The target was thioredoxin-dependent peroxiredoxin.

Target sequence: MSEKEIQEQQSAPDFTLPAVGNEEIVKDGKVHLEDLKGHNVVLYFYPKDDTPGCTAEACSFRDADHEMQKRGIVVLGVSADNIASHQKFAAKYGLSFPLLADTDTTVSQLYGVWKERNMYGKKFMGVNRETFLIDKEGVVRKIWPKVKAEGHAQEVLDTVESLHL

Starting nanobody, numbered sequentially along the chain: QVQLVESGGGLAKPGGSLRLSCVATGTKRSIKSMGWYRQAPGKDRELVAEIGWLGSTKYADSVKGRFTISRDDAKNAVYLQMSDLKSEDTAVYYCNIKLRRTGALNSNYDSYWGQGTRVTVSS

Computed backbone of the complex, before any changes:
């Protein structure tokens, strides 16, 4: 039985998803990952808009936006929430980076982050909190399979520095 | 307090070149774009060139192939290399910066302008 899972030093799987956010990145209401070659990309997956952990994580990226911009880093947030939910979430917390709607979970499955979750004994499938650092050539350089939401943006910035990207 | 300082204007002959520079200070807000507009006597201000923070560019048709916009992110600076200058390029050139507002989905920005630098192209 073979298992396929994204590994560091391999090409990031391409995709196109509906999105809201920065129009230099979001073209015709969508983000196409291949179009972002030439830039470092932080692709982070999170369970659900406007929940405490997801809000803390998004706000850490918001607060780091100036430093991300200086280093040419594009931040993309992905969840299964729809565009209307993303618009509300971004407006409520002042988020400036694109939020991508993976409503059929196809991209979450492609990245191996669609996993069983347990909430008060109730089991269900959901998006796990994971982050992928993708370099300018589209290669995955770092994977965080278990993200601690607070301070995560600084952790990413430190990693970009340490890898000389 | 956002400030834009332009330089590099002056007198040129047809076919000549000039390089405009603009440095933005007084902000830590995320940049949507920087650019150059121009206004000739008796005309409305028009876009000349604009560059997004990821490097995407937009040019007026009248300057395509002759002008090149570029930026220096470390200095928050934007440059306009003007080549093959023509008399119709005579105008006051204004630096522009568009800064993203907090809480903005893409469409919301504040626009700031320099005082302008004069470019004169004459025989």

All structures and binding effects here were model predictions, and experiments might show otherwise.

The predicted effect of S30K in CDR1 and W53T in CDR2 on binding was strongly negative. In the parent sequence, Ser30 hydrogen-bonded to the target's Asp65, and Trp53 lay against its Gln69 and Gly72. The mutant could not be placed reliably, perhaps because threonine offered far less surface than an indole ring.

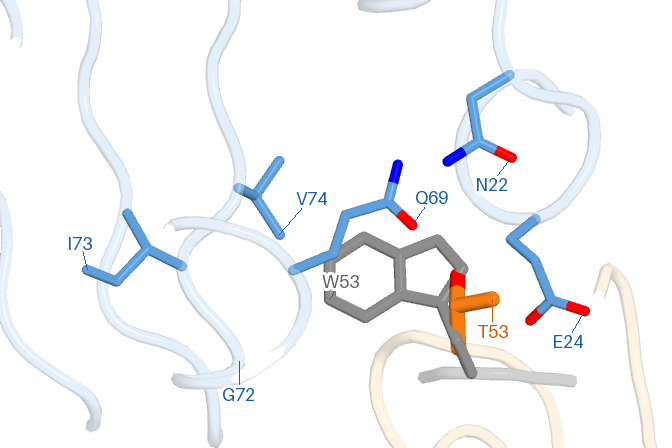
W53T near target Glu24, Gln69 and Gly72, with the old side chain gray, the new one orange and target residues blue. Here and below, any dashes link polar atoms that lie close in one sampled model; the description keeps to bonds found in a majority of the models.

From what the model said, S30K with G103I in CDR3 likely diminished binding greatly. Gly103 had only grazed target Ala90, Ala91, Gly94 and Leu95. No dependable pose emerged, and although both mutants so far had replaced the small Ser30 hydroxyl with lysine, neither isolated that substitution.

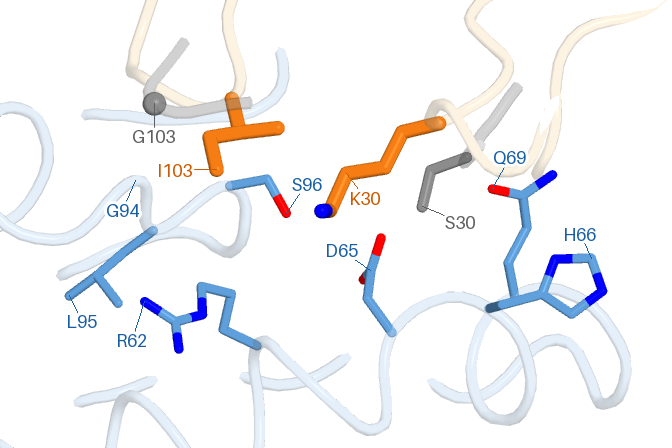
S30K and G103I near target Asp65, Gly94 and Leu95.

The S30T and G52H substitutions were predicted to compromise affinity. Threonine retained the hydroxyl that had reached target Asp65, while histidine added a ring in CDR2 beside target Glu24. The binding geometry was uncertain, leaving the cause unresolved.

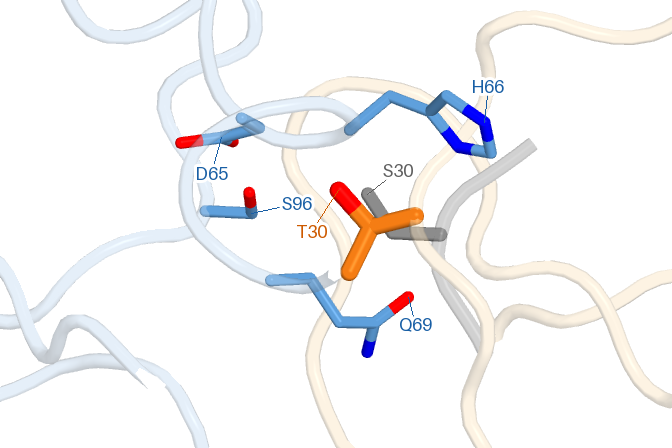
S30T near target Asp65, His66 and Gln69.

The computed effect of I31R, L54G and R100H, one in each CDR, was strongly negative. Ile31 had made a backbone hydrogen bond to target Gln69, Leu54 had nestled among target Glu24, Ile25, His39 and Val74, and Arg100 had bonded to target Asn22 and Glu23. Losing the leucine side chain and a salt bridge could explain why no reliable complex was found.

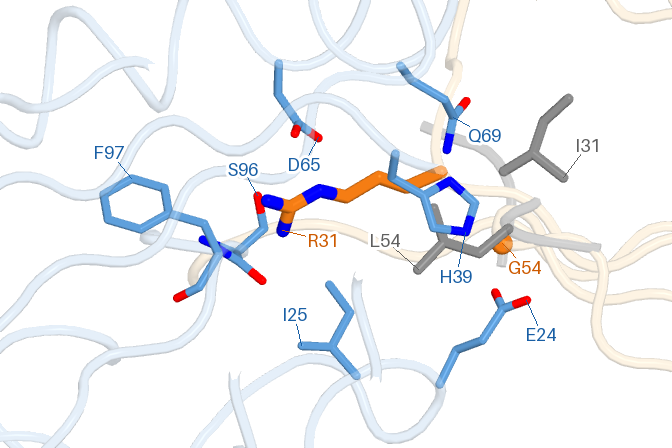
L54G and I31R, overlaid on the parent pose, near target Ile25, His39 and Gln69.

According to the model, G52E and G103H likely had little effect on binding. Glu52 rested against target Glu24 despite their like charges, and His103 just brushed target Gly94. Binder Arg100 gained a salt bridge to Glu24, possibly offsetting the backbone hydrogen bonds that Gly55 and Ser56 lost. The parent sequence was retained.

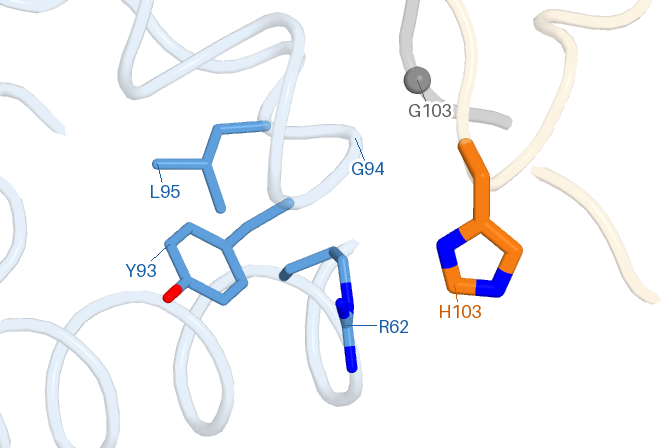
G103H near target Gly94 and Leu95.

The W53L and G103S substitutions compromised predicted affinity. Leucine kept position 53 hydrophobic but lacked the flat ring that had covered target Gln69 and Gly72. With no trustworthy pose, a contribution from Ser103 could not be excluded.

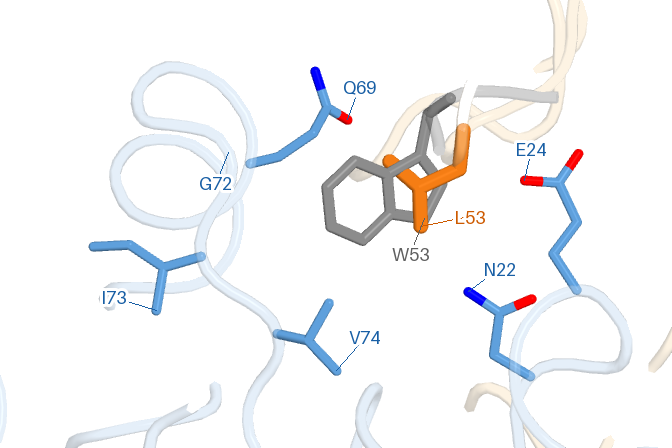
W53L near target Gln69, Gly72 and Val74.

The modelled effect of K28R in CDR1, with G55R and S56T in CDR2, was negative. Lys28 had scarcely reached target His66, whereas Gly55 and Ser56 both hydrogen-bonded to target Glu24. The mutant's placement was uncertain; arginine may have suited the turn less well than flexible glycine.

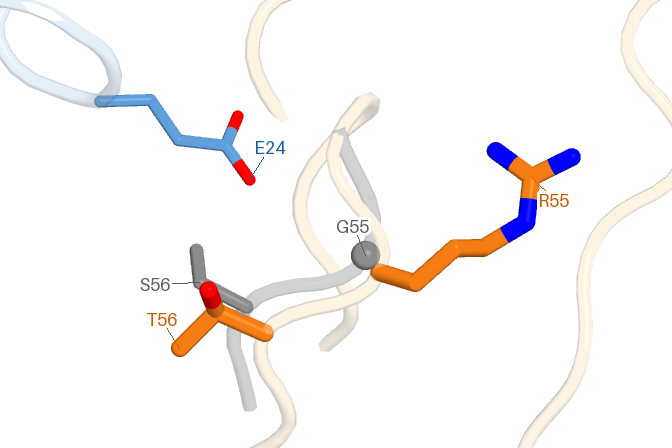
S56T and G55R beside target Glu24.

The model indicated that R29Y and S30K in CDR1, with L105Y in CDR3, likely diminished binding. Arg29 had lightly touched target His66, Ser30 had bonded to target Asp65, and Leu105 had leaned on target Gln87 and Ala90. All three side chains were replaced by bulky ones, but no pose was secure enough to show which mattered.

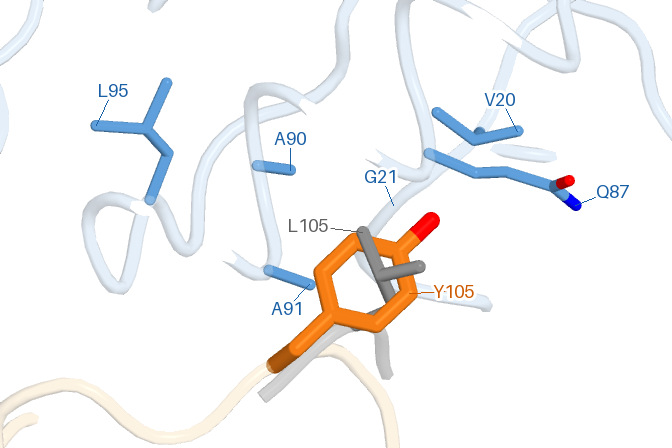
L105Y near target Gln87, Ala90 and Ala91.

The CDR3 substitutions R100Y, T102R and S107N boosted predicted affinity. Tyr100 kept the hydrogen bond to target Asn22 but surrendered the salt bridge to Glu23. Arg102 reached where threonine had not, pairing with target Asp63, albeit near the like-charged Arg62, while position 107 still made no steady contact. The new salt bridge may have helped, and this mutant became the parent sequence.

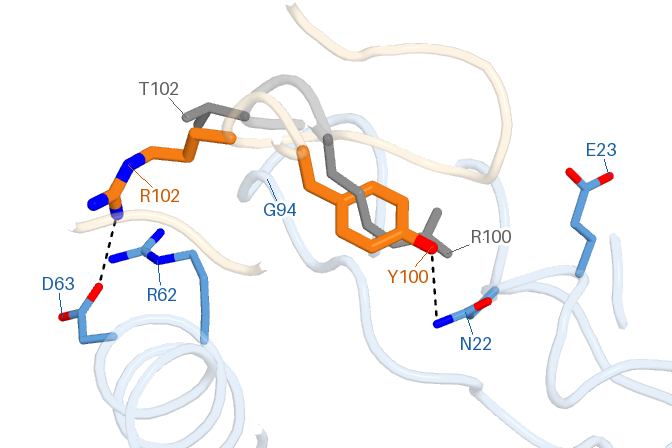
R100Y and T102R near target Asn22, Glu23, Arg62 and Asp63.

The predicted effect of W53H, L54H and S56K, all in CDR2, was strongly negative. All three original residues had hydrogen-bonded to target Glu24, and Trp53 and Leu54 had supplied hydrophobic surface. No credible pose remained, plausibly because polar histidines were poor substitutes near target Ile25 and Val74.

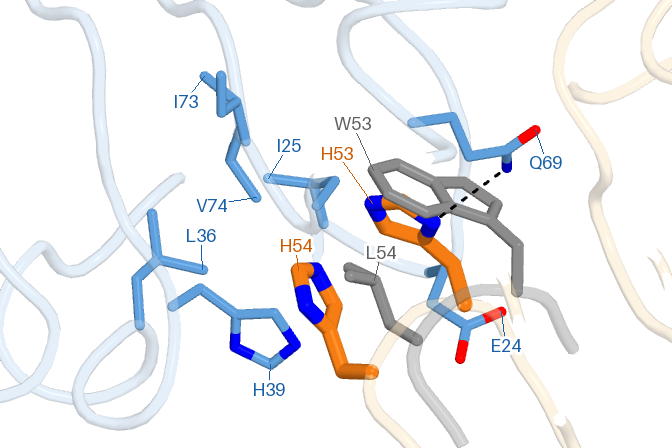
L54H and W53H near target Glu24, Ile25, His39 and Val74.

By the model's account, S56T and G103E likely left binding about the same. Thr56 preserved serine's hydrogen bonds to target Glu24 and added packing, consistent with a hydroxyl sufficing there. Glu103 found no steady partner, and binder Arg102 lost its salt bridge to target Asp63. Neither substitution was kept.

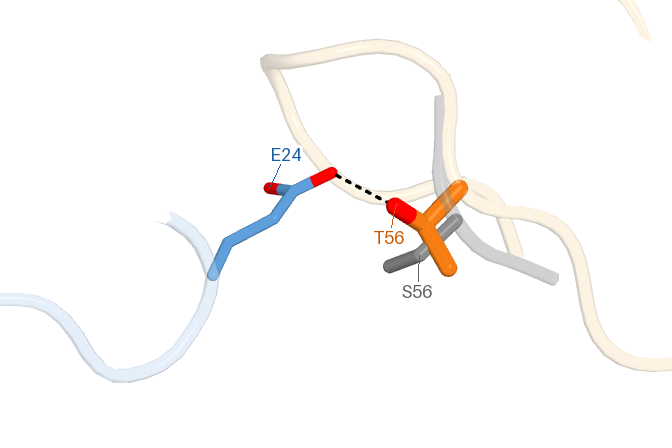
S56T beside target Glu24.

The G55A and Y100L substitutions spared predicted affinity. Ala55 lost glycine's backbone hydrogen bond to target Glu24, and Leu100 lost tyrosine's bond to target Asn22. Added packing by binder Trp53 on target Ile73 and Val74 may have compensated. The parent sequence was unchanged.

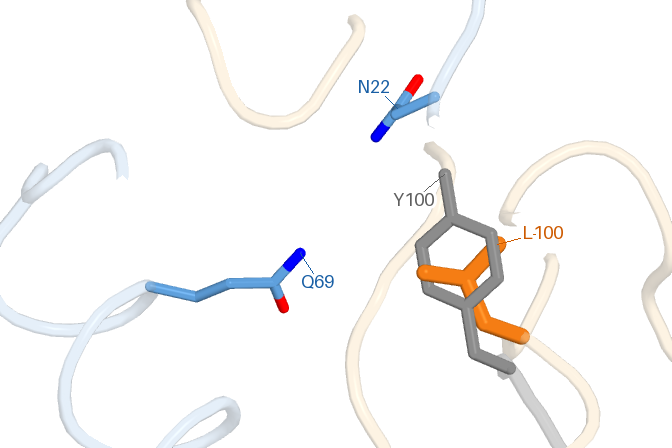
Y100L near target Asn22 and Gln69.

The computed effect of L54N, Y100M and G103Y was strongly negative. Asparagine put a polar amide where Leu54 had met target Ile25 and Val74, and no reliable pose was obtained. Since positions 100 and 103 had tolerated other substitutions, Asn54 was the likeliest cause, though it was not tested alone.

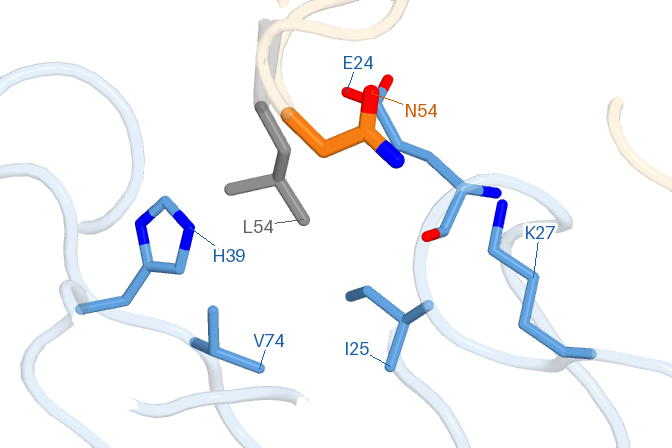
L54N, overlaid on the parent pose, near target Ile25, His39 and Val74.

From what the model said, I31L and Y100L likely enhanced binding. Leu31 kept the backbone hydrogen bond to target Gln69, and Leu100 again gave up the bond to target Asn22. Binder Trp53 gained packing on target Gly72 and Val74, as did Ser56 on Glu24, suggesting an indirect benefit through the seating of CDR2. Both substitutions entered the parent sequence.

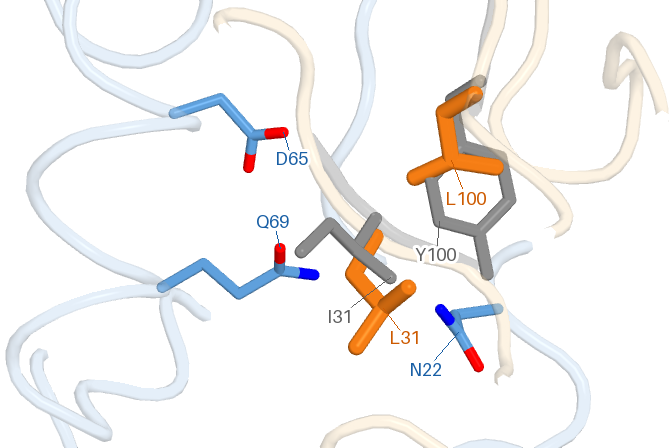
Y100L and I31L near target Asn22, Asp65 and Gln69.

The G52W, L54D and L105S substitutions severely compromised predicted affinity. They introduced a large ring beside target Glu24, a carboxylate at the partly hydrophobic site of Leu54, and a small polar group where Leu105 had met target Ala90. Any of these could have accounted for the lack of a dependable pose.

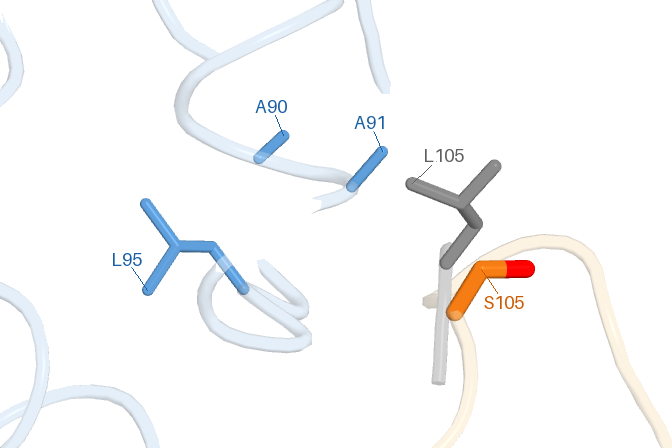
L105S, overlaid on the parent pose, near target Ala90, Ala91 and Leu95.

The predicted effect of K28L and G52K was strongly positive. The backbone hydrogen bond at position 28 moved from target His66 to Gln69, and binder Ser30, Leu31 and Trp53 all gained contacts with Gln69. Lys52 lay along target Glu24, which glycine had only grazed, although Ser56 lost some contact there. Its charge suited this acidic loop, but no salt bridge appeared, so the gain may have owed more to the rearrangement around Gln69. The pair was carried into the parent sequence.

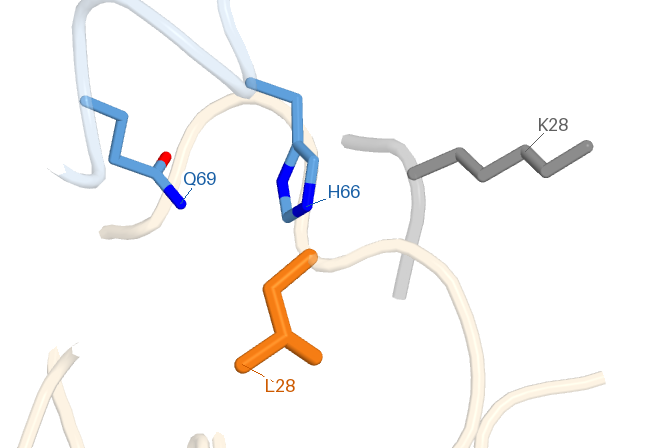
K28L near target His66 and Gln69, with the previous binder overlaid on the new pose.

The model suggested that L100Y and N106V in CDR3 likely diminished binding greatly. Tyr100 added a hydrogen bond to its contact with target Asn22, and Val106 touched target Gly21, where asparagine had had no steady partner. However, binder Leu28, Ser30 and Leu31 lost their recently gained contacts with target Gln69, which apparently outweighed the local additions.

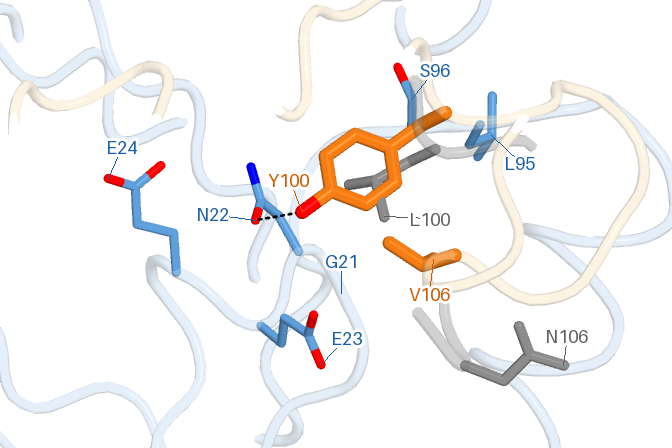
L100Y and N106V near target Gly21, Asn22 and Glu23.

The L100Y, L105D and N106V substitutions also severely compromised predicted affinity. Tyr100 and Val106 made the same contacts as before, and the same Gln69 contacts disappeared. Asp105 additionally abandoned leucine's packing on target Val20, Gly21, Ala90, Ser96 and Leu99, a largely nonpolar patch ill suited to a carboxylate. Its own cost was unclear, since the other two substitutions had already fared very poorly without it.

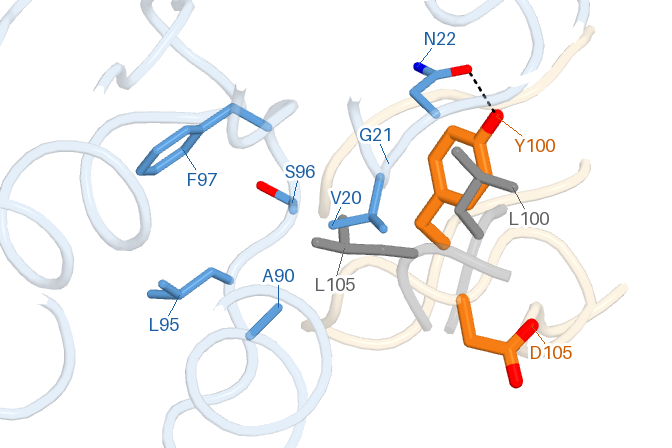
L105D and L100Y near target Val20, Gly21, Asn22 and Ala90.

The best design carried K28L, I31L, G52K, R100L, T102R and S107N. It had a confidently modelled interface and was predicted to bind far better than the starting nanobody.

Final sequence: QVQLVESGGGLAKPGGSLRLSCVATGTLRSLKSMGWYRQAPGKDRELVAEIKWLGSTKYADSVKGRFTISRDDAKNAVYLQMSDLKSEDTAVYYCNIKLLRRGALNNNYDSYWGQGTRVTVSS

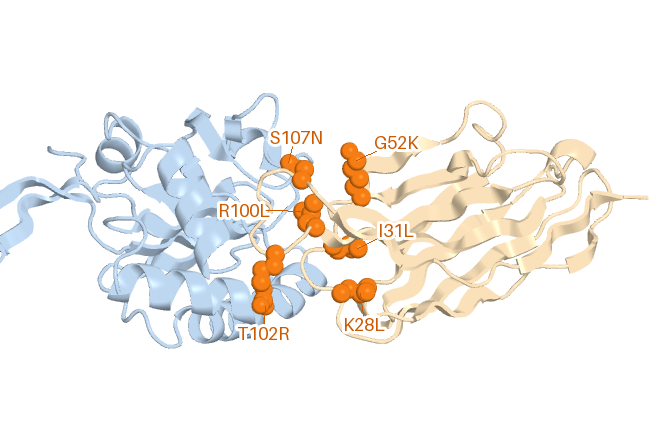
The final complex, with the target pale blue, the binder pale orange and side chains that differ from the start as orange spheres.

Overall, the predictions favored a binder that gripped the target's Gln69 and its Gly21–Ile25 loop together. In CDR1, Leu28, Ser30 and Leu31 converged on Gln69 through backbone hydrogen bonds, while the Ser30 hydroxyl and Arg29 engaged target Asp65, and Lys32 paired with target Glu23. In CDR2, the preferred arrangement was a large aromatic at 53 and leucine at 54 against target Ile25 and Val74, with lysine at 52, a small residue at 55 and a hydroxyl at 56 around target Glu24. In CDR3, it was leucine at 100 against target Asn22, leucine at 105 on the nonpolar patch, and Asn107 bonding to the backbone of target Gly21 and Glu23. Arg102 ended against target Gly94, without its earlier salt bridge.

Every mutant that replaced Ser30, Trp53, Leu54 or Leu105 was predicted to bind less well, although always alongside other substitutions. The predictions thus argued against smaller or more polar residues at those three hydrophobic positions, against added bulk at 30, and against new CDR3 contacts that came at the expense of the hold on Gln69.